# Fitting a minibinder to a Dickeya DUF4406 protein

The target, a DUF4406 domain-containing protein from Dickeya: MKEDNRSLSGIDGKVVYLAGPITGVSNYREQFRAVEMELLAIARVIINPAVLPGGLTHDAYMRICIPMLLEAEAVLFLPGWRDSRGAQIEFEHASGKGLHLFEILDLTFPMEVFKLWQPG

The starting binder, of 69 residues: SAAAMLARADELAAEIMAILPDEFKALFRERVRQGKEIIRQAGKSPEAREEGREQLERFARLLRKLRNQ

Computed backbone of the complex, before any changes:
Amino acid sequence: MKEDNRSLSGIDGKVVYLAGPITGVSNYREQFRAVEMELLAIARVIINPAVLPGGLTHDAYMRICIPMLLEAEAVLFLPGWRDSRGAQIEFEHASGKGLHLFEILDLTFPMEVFKLWQPG
Amino acid sequence: SAAAMLARADELAAEIMAILPDEFKALFRERVRQGKEIIRQAGKSPEAREEGREQLERFARLLRKLRNQ
């Protein structure tokens, strides 16, 4: 149980991109910000795409966010990402580039991070 | 002791609050409350004591990170 909190150390010192559902999630900015706050002590840089203005087309959003994701060393997927079209696309790009992939299953404290995939 | 750990948590929290960006302050206040609740339980077992120590370590690490930005 305590070792699940220490799994955040797998992202220690890394540039981390946050990926997760936005469409249909009224408080997505708050959810992304809460995860960002948990990473402040651990990640070297956090790329939080939820700071972007709303109202972009899906394609425009992807054209902005994929380059940002490709600057990262790791991607941390927020709860519900498997049902998010945008996050699934980000997963495919991140996997194809061999980035470290992690997920959080829920946002309750203490947040637990699980490895999805690592470069081999 | 739990009392010493709580005093240390308050010291760290105050220093963090002085430099933490405004958009994180409400989140951090709740985190301090949650962390102190864990620390209050530190006397119950070696596991609870380790959990309390880990909370202090997380606060200290955050403060160091903020000071280095």

The site is a helical stretch of the target carrying R33, A34, E36, M37, E38 and L40, together with loop residues A41 to R44, F109 and P110. The binder meets it with helices 2 and 3. All structures and effects here come from computational prediction, and none is measured. Each candidate makes its replacements in the current lead, initially the starting binder.

## The central helix and its end

The first candidate combines F24Y, E51T and R61H. Binder F24 lies across target R33, E36, M37 and L40, R61 rests against target A41, and E51 has no lasting partner. Computed binding goes far down. The model cannot place this binder reliably, so contacts offer no explanation.

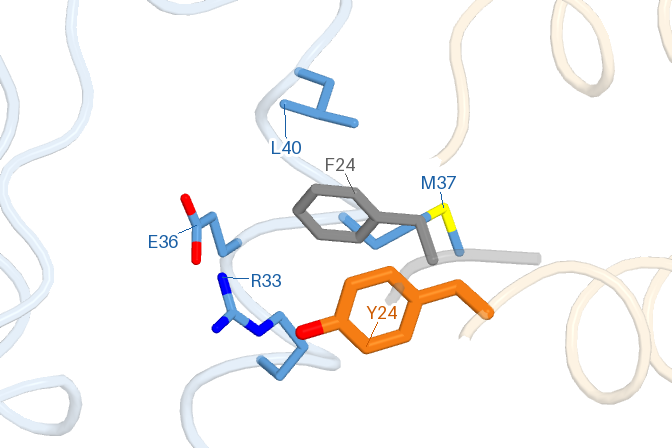
F24Y overlaid on the earlier pose by target R33, E36, M37 and L40, with the old side chain gray, the new orange and the target blue. These views use one predicted model apiece and draw its polar contacts as dashes; the text follows the consensus of the predictions, so the two can differ.

F24E, Q34T and R61F alter the same contacts at 24 and 61, plus that of binder Q34 with target F109. The candidate ranks far worse. Its placement is uncertain, though a carboxylate probably suits target M37 and L40 poorly.

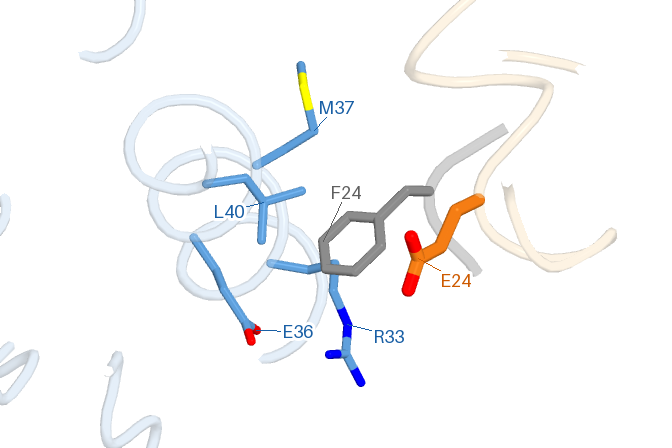
F24E overlaid on the earlier pose by target R33, E36, M37 and L40.

Next come A26D, E51K and R58W. Only R58 has a steady partner, forming a salt bridge with target E38. This candidate is predicted to bind far better and becomes the current lead. W58 lies against target E38 and A41 and hydrogen-bonds to the E38 backbone, while binder R61 withdraws from A41. Tryptophan offers both a broad face and an NH donor, a plausible source of the gain, although D26 and K51 could contribute without touching the target.

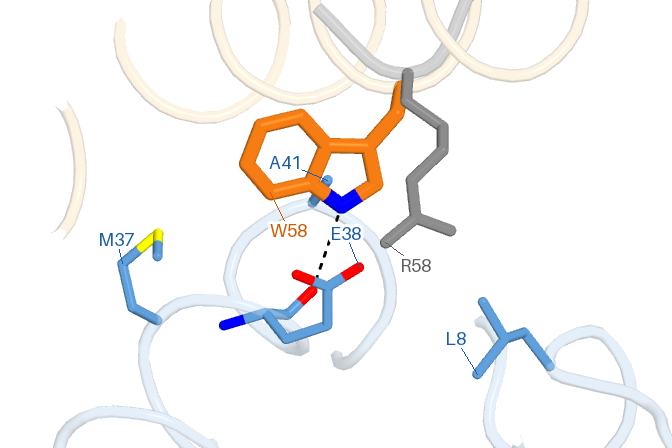
R58W beside target M37, E38 and A41.

L20M, F24G and I38V change a loop leucine grazing target L40, the ring over the target helix, and an isoleucine against target F109. The set is predicted to be very damaging. M20 reaches target M37 and V38 keeps F109, but G24 only skims target E30 and R33. Methionine apparently cannot make up for the missing ring.

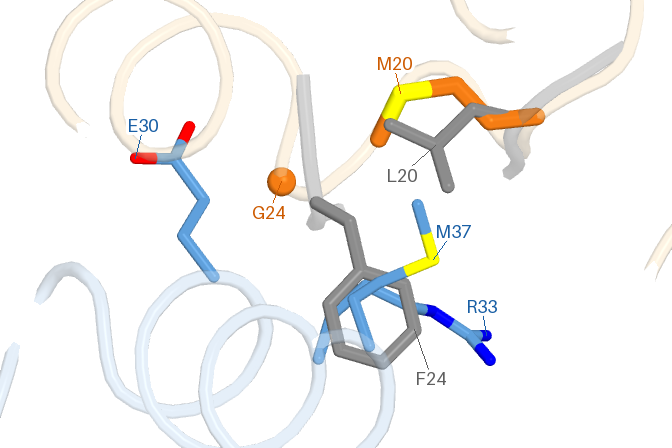
F24G and L20M near target E30, R33 and M37, with the old binder overlaid on the new pose.

## Target M37, E38 and the F109 loop

F24V is paired with R31N, replacing an arginine that runs along target M37, E38 and F109 and forms a salt bridge with E38. Computed binding drops steeply. No reliable complex emerges; both side chains may be too short to span their patches.

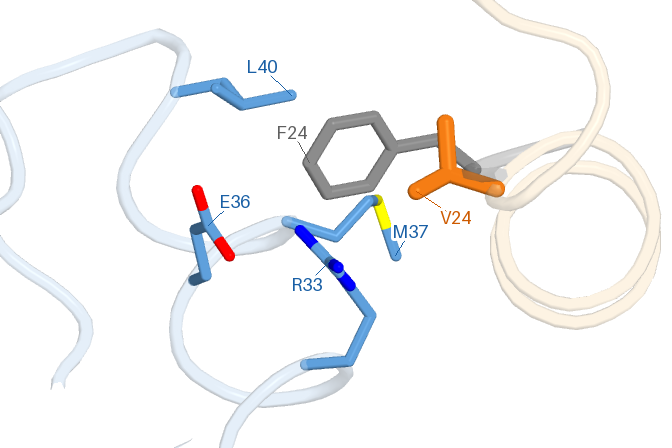
F24V overlaid on the earlier pose by target R33, E36, M37 and L40.

R31M, Q55E and L62Q change that arginine, a glutamine brushing target F109, and a leucine against target L40 and A41. The result ranks far worse, with an unresolved pose. Methionine cannot form the salt bridge, and glutamine brings polarity to a nonpolar patch, so either could be costly.

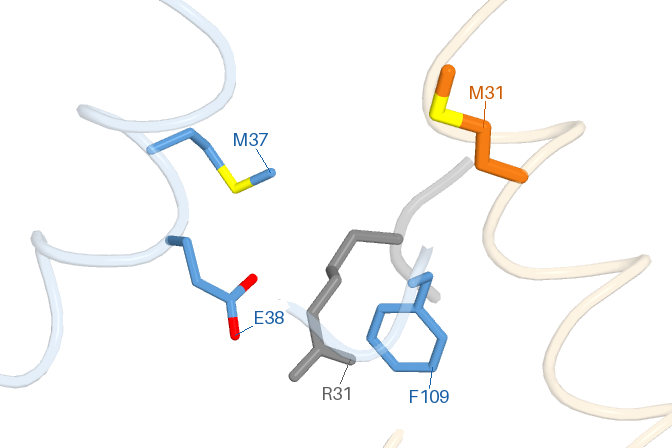
R31M overlaid on the earlier pose by target M37, E38 and F109.

Q34I and N68A replace a glutamine against target F109 and an asparagine with no regular contact. The pair is predicted to be advantageous and joins the current lead. I34 keeps F109, binder I38 moves from F109 to target P110, and R31 also reaches P110; binder E23 settles against target R33. Isoleucine likely suits the aromatic ring better than an amide does, though alanine may help by stabilizing helix 3.

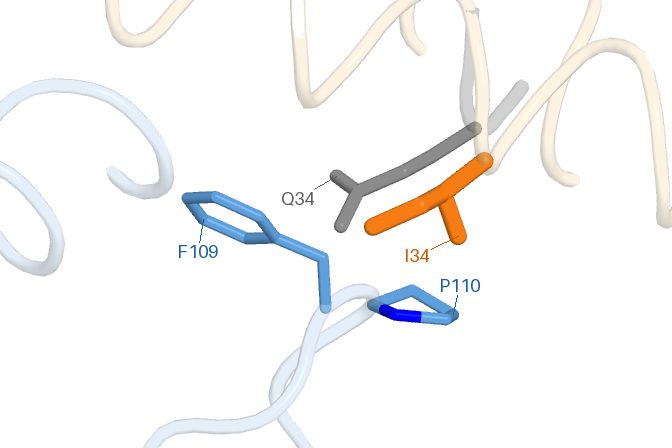
Q34I beside target F109 and P110.

L20M, R31P and I34V affect the light touch on target L40, the arginine bridging to target E38, and the isoleucine on target F109. The candidate is predicted to bind far worse. Its docking is uncertain, but proline removes the charge and probably distorts helix 2.

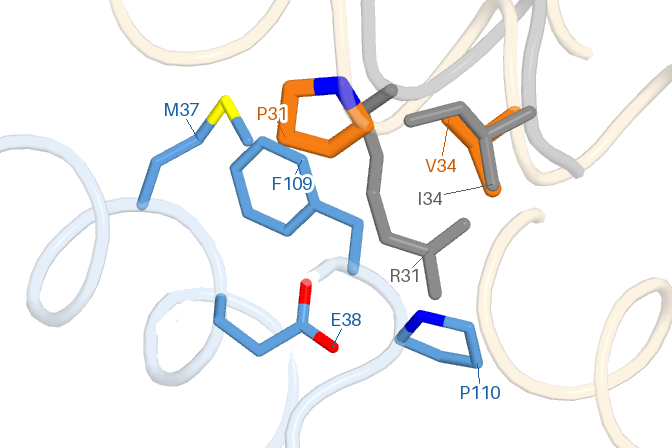
R31P and I34V overlaid on the earlier pose by target M37, E38, F109 and P110.

In E23D with R31G, the outgoing glutamate leans on target R33 and the arginine stretches from target M37 to P110. Computed binding falls a long way. D23 gains a salt bridge with R33, whereas G31 hardly reaches target F109. The new ion pair seems a poor trade for the arginine's charge and surface.

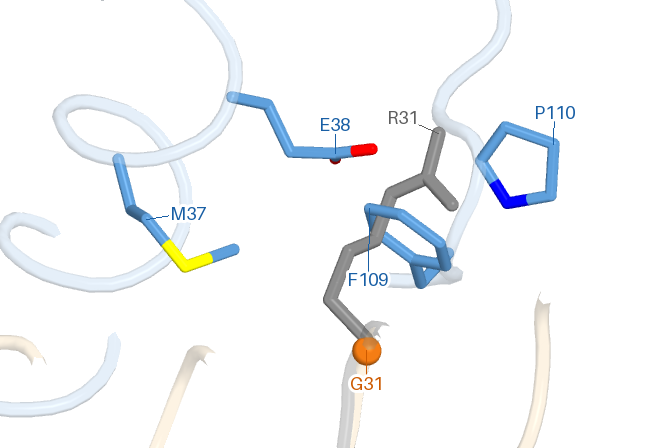
R31G beside target M37, E38, F109 and P110.

## Along the helical face

F24Y and W58Y exchange the ring over target M37 and the ring against target E38 and A41. This candidate ranks worse. Y24 retains its neighbours and adds a hydrogen bond to target E36. Y58 keeps its packing but lacks the backbone hydrogen bond, and binder R31 and I34 lose target F109. Those losses may outweigh the added bond, though neither tyrosine is tested alone.

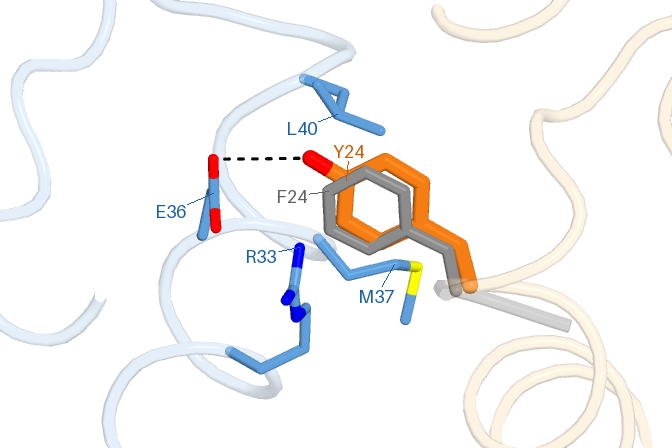
F24Y beside target R33, E36, M37 and L40.

F24E, R31K and R61E replace the central ring, the partner of target E38, and an arginine loosely near target D12, A41 and I42. Together they are predicted to be severely damaging. E24 pairs with target R33 but gives up E36 and L40, and E61 meets target A41. K31 touches target M37 and F109 without bridging to E38, suggesting that positive charge alone does not reproduce arginine's fit.

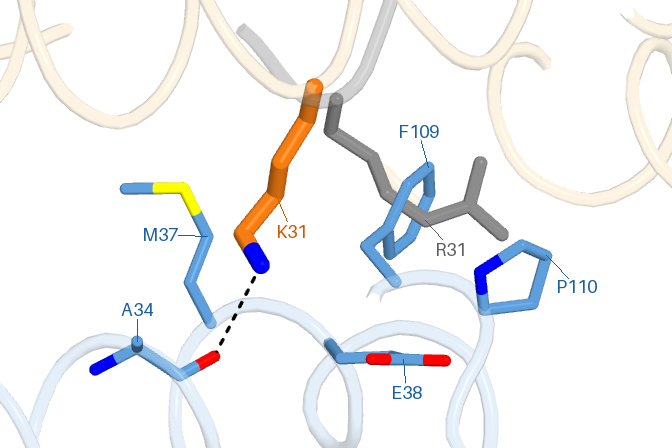
R31K beside target M37, E38, F109 and P110.

F24K, L27W and I38L alter the central ring, a leucine nestled against target R33, A34 and M37, and the contact with target P110. The candidate is predicted to bind much worse. With no dependable pose, crowding by tryptophan and repulsion between lysine and target R33 remain conjectures.

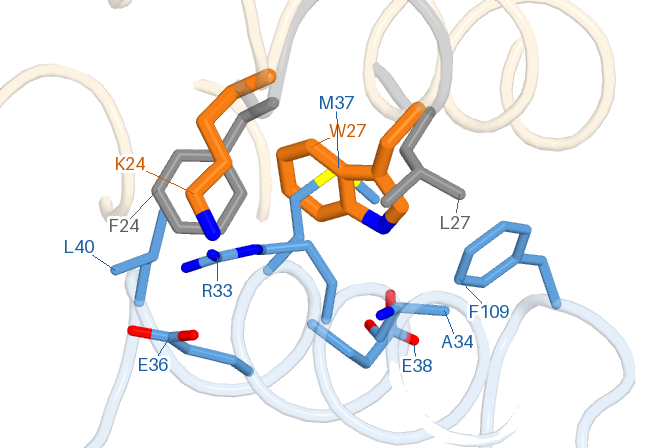
L27W and F24K overlaid on the earlier pose by target R33, A34, M37 and L40.

## The flanks: target R33 and the loop after L40

E23W and K65I replace the glutamate beside target R33 and a lysine hydrogen-bonded to the backbone of target L40 and A43. Computed binding goes sharply down. The placement is unreliable, but isoleucine has no side-chain donor for those carbonyls, a likely cost.

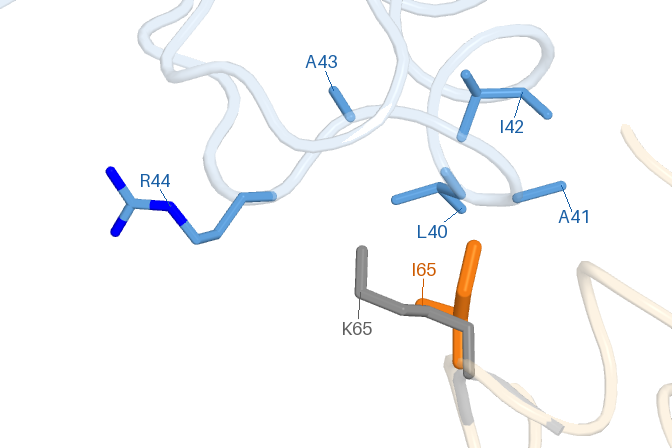
K65I overlaid on the earlier pose by target L40, A41 and A43.

L20F, E30Q and R61F change binder residues that only graze the target, at L40, F109 and the A41 region respectively. This set ranks far worse. The binder shifts, with F20 against target M37 and L40, F61 against target I42, and Q30 unengaged. Binder E23 loses target R33, R31 loses P110 and I34 loses F109. Despite new polar contacts elsewhere, the added rings may draw the binder out of a better fit.

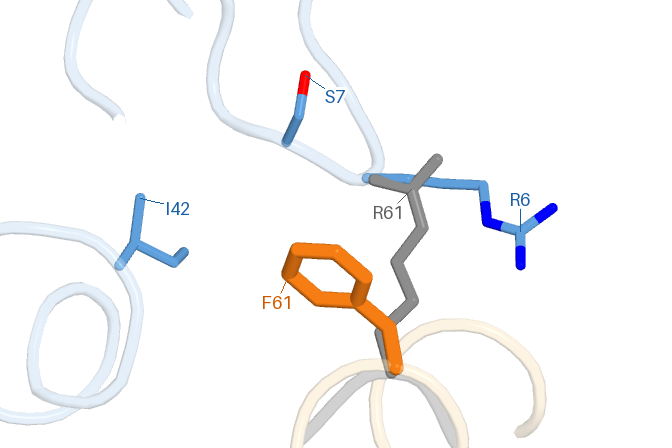
R61F near target R6, S7 and I42, with the old binder overlaid on the new pose.

E23D, F24Y and R31W revisit the neighbour of target R33, the central ring and the bridging arginine. Predicted binding is far weaker. D23 forms a salt bridge with R33, but Y24 loses target E36 and L40. W31 covers target A34, M37, E38 and F109, yet its bulk apparently cannot stand in for the charge pair with E38.

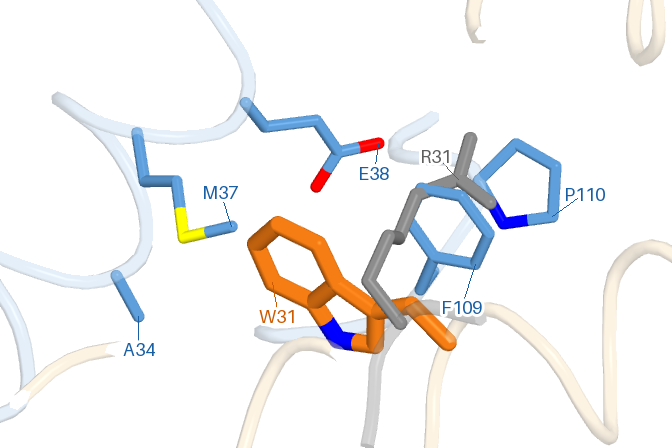
R31W beside target A34, M37, E38 and F109.

E23L, F24V and I34V replace side chains resting on target R33, the M37 patch and F109, respectively. The combination ranks much worse. No trustworthy pose results, though both valines offer less nonpolar surface than their predecessors.

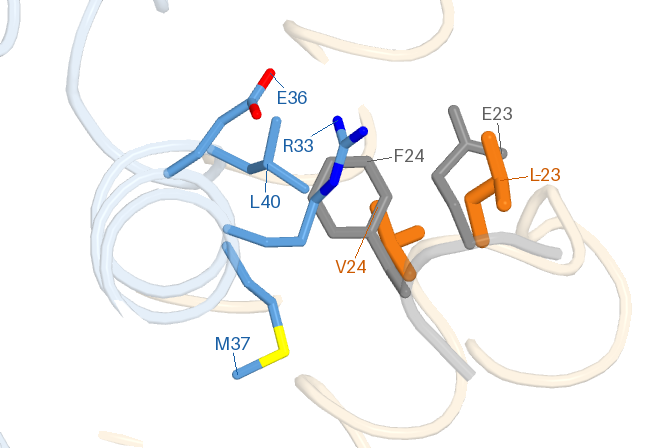
F24V and E23L overlaid on the earlier pose by target R33, E36, M37 and L40.

E23D and F24N shorten the glutamate at target R33 and remove the ring spanning R33 to L40. Computed binding falls heavily. Both new residues hydrogen-bond with R33, D23 through a backbone bond, and N24 still touches target M37 but leaves E36 and L40. Polar bonds again seem a weak substitute for broad packing.

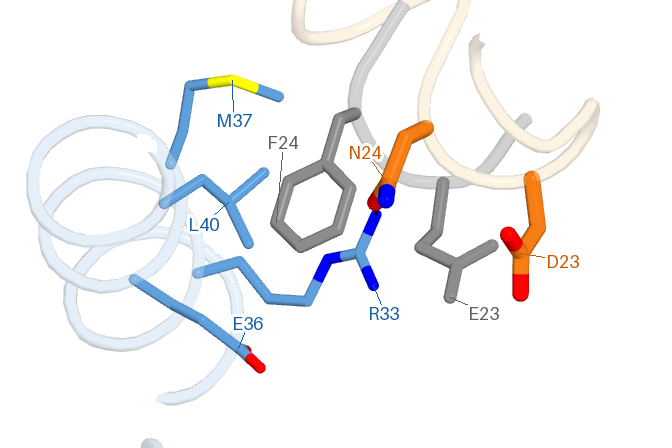
F24N and E23D beside target R33, E36, M37 and L40.

## What the site wants

The best design carries A26D, Q34I, E51K, R58W and N68A. It ranks far above the start, with a confidently modelled interface.

Its sequence: SAAAMLARADELAAEIMAILPDEFKDLFRERVRIGKEIIRQAGKSPEAREKGREQLEWFARLLRKLRAQ

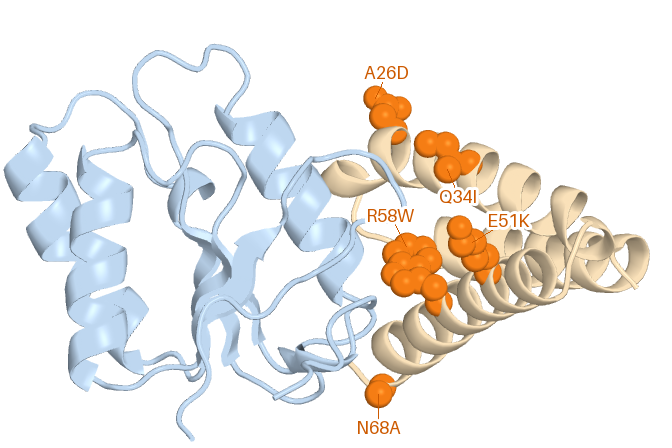
The whole final complex, target pale blue and binder pale orange, with changed side chains as orange spheres.

The predictions favor nonpolar cover around target M37 and L40, supplied by binder F24, L27, F28 and L62. They also favor arginine at 31, which combines a long packing surface with a salt bridge to target E38. Every candidate altering 24 or 31 ranks lower, though always with other replacements present.

At the edges, the preferred design sets binder I34 against target F109, and I38 and Q55 against target P110. The target's backbone appears to want donors: binder W58 serves E38 while covering A41, and K65 serves L40 and A43.

The predictions argue against small or charged residues at 24, losing the salt bridge at 31, and adding rings together at 20 and 61. Extra polar bonds to target R33 or E36 never rescue a candidate that gives up contacts elsewhere.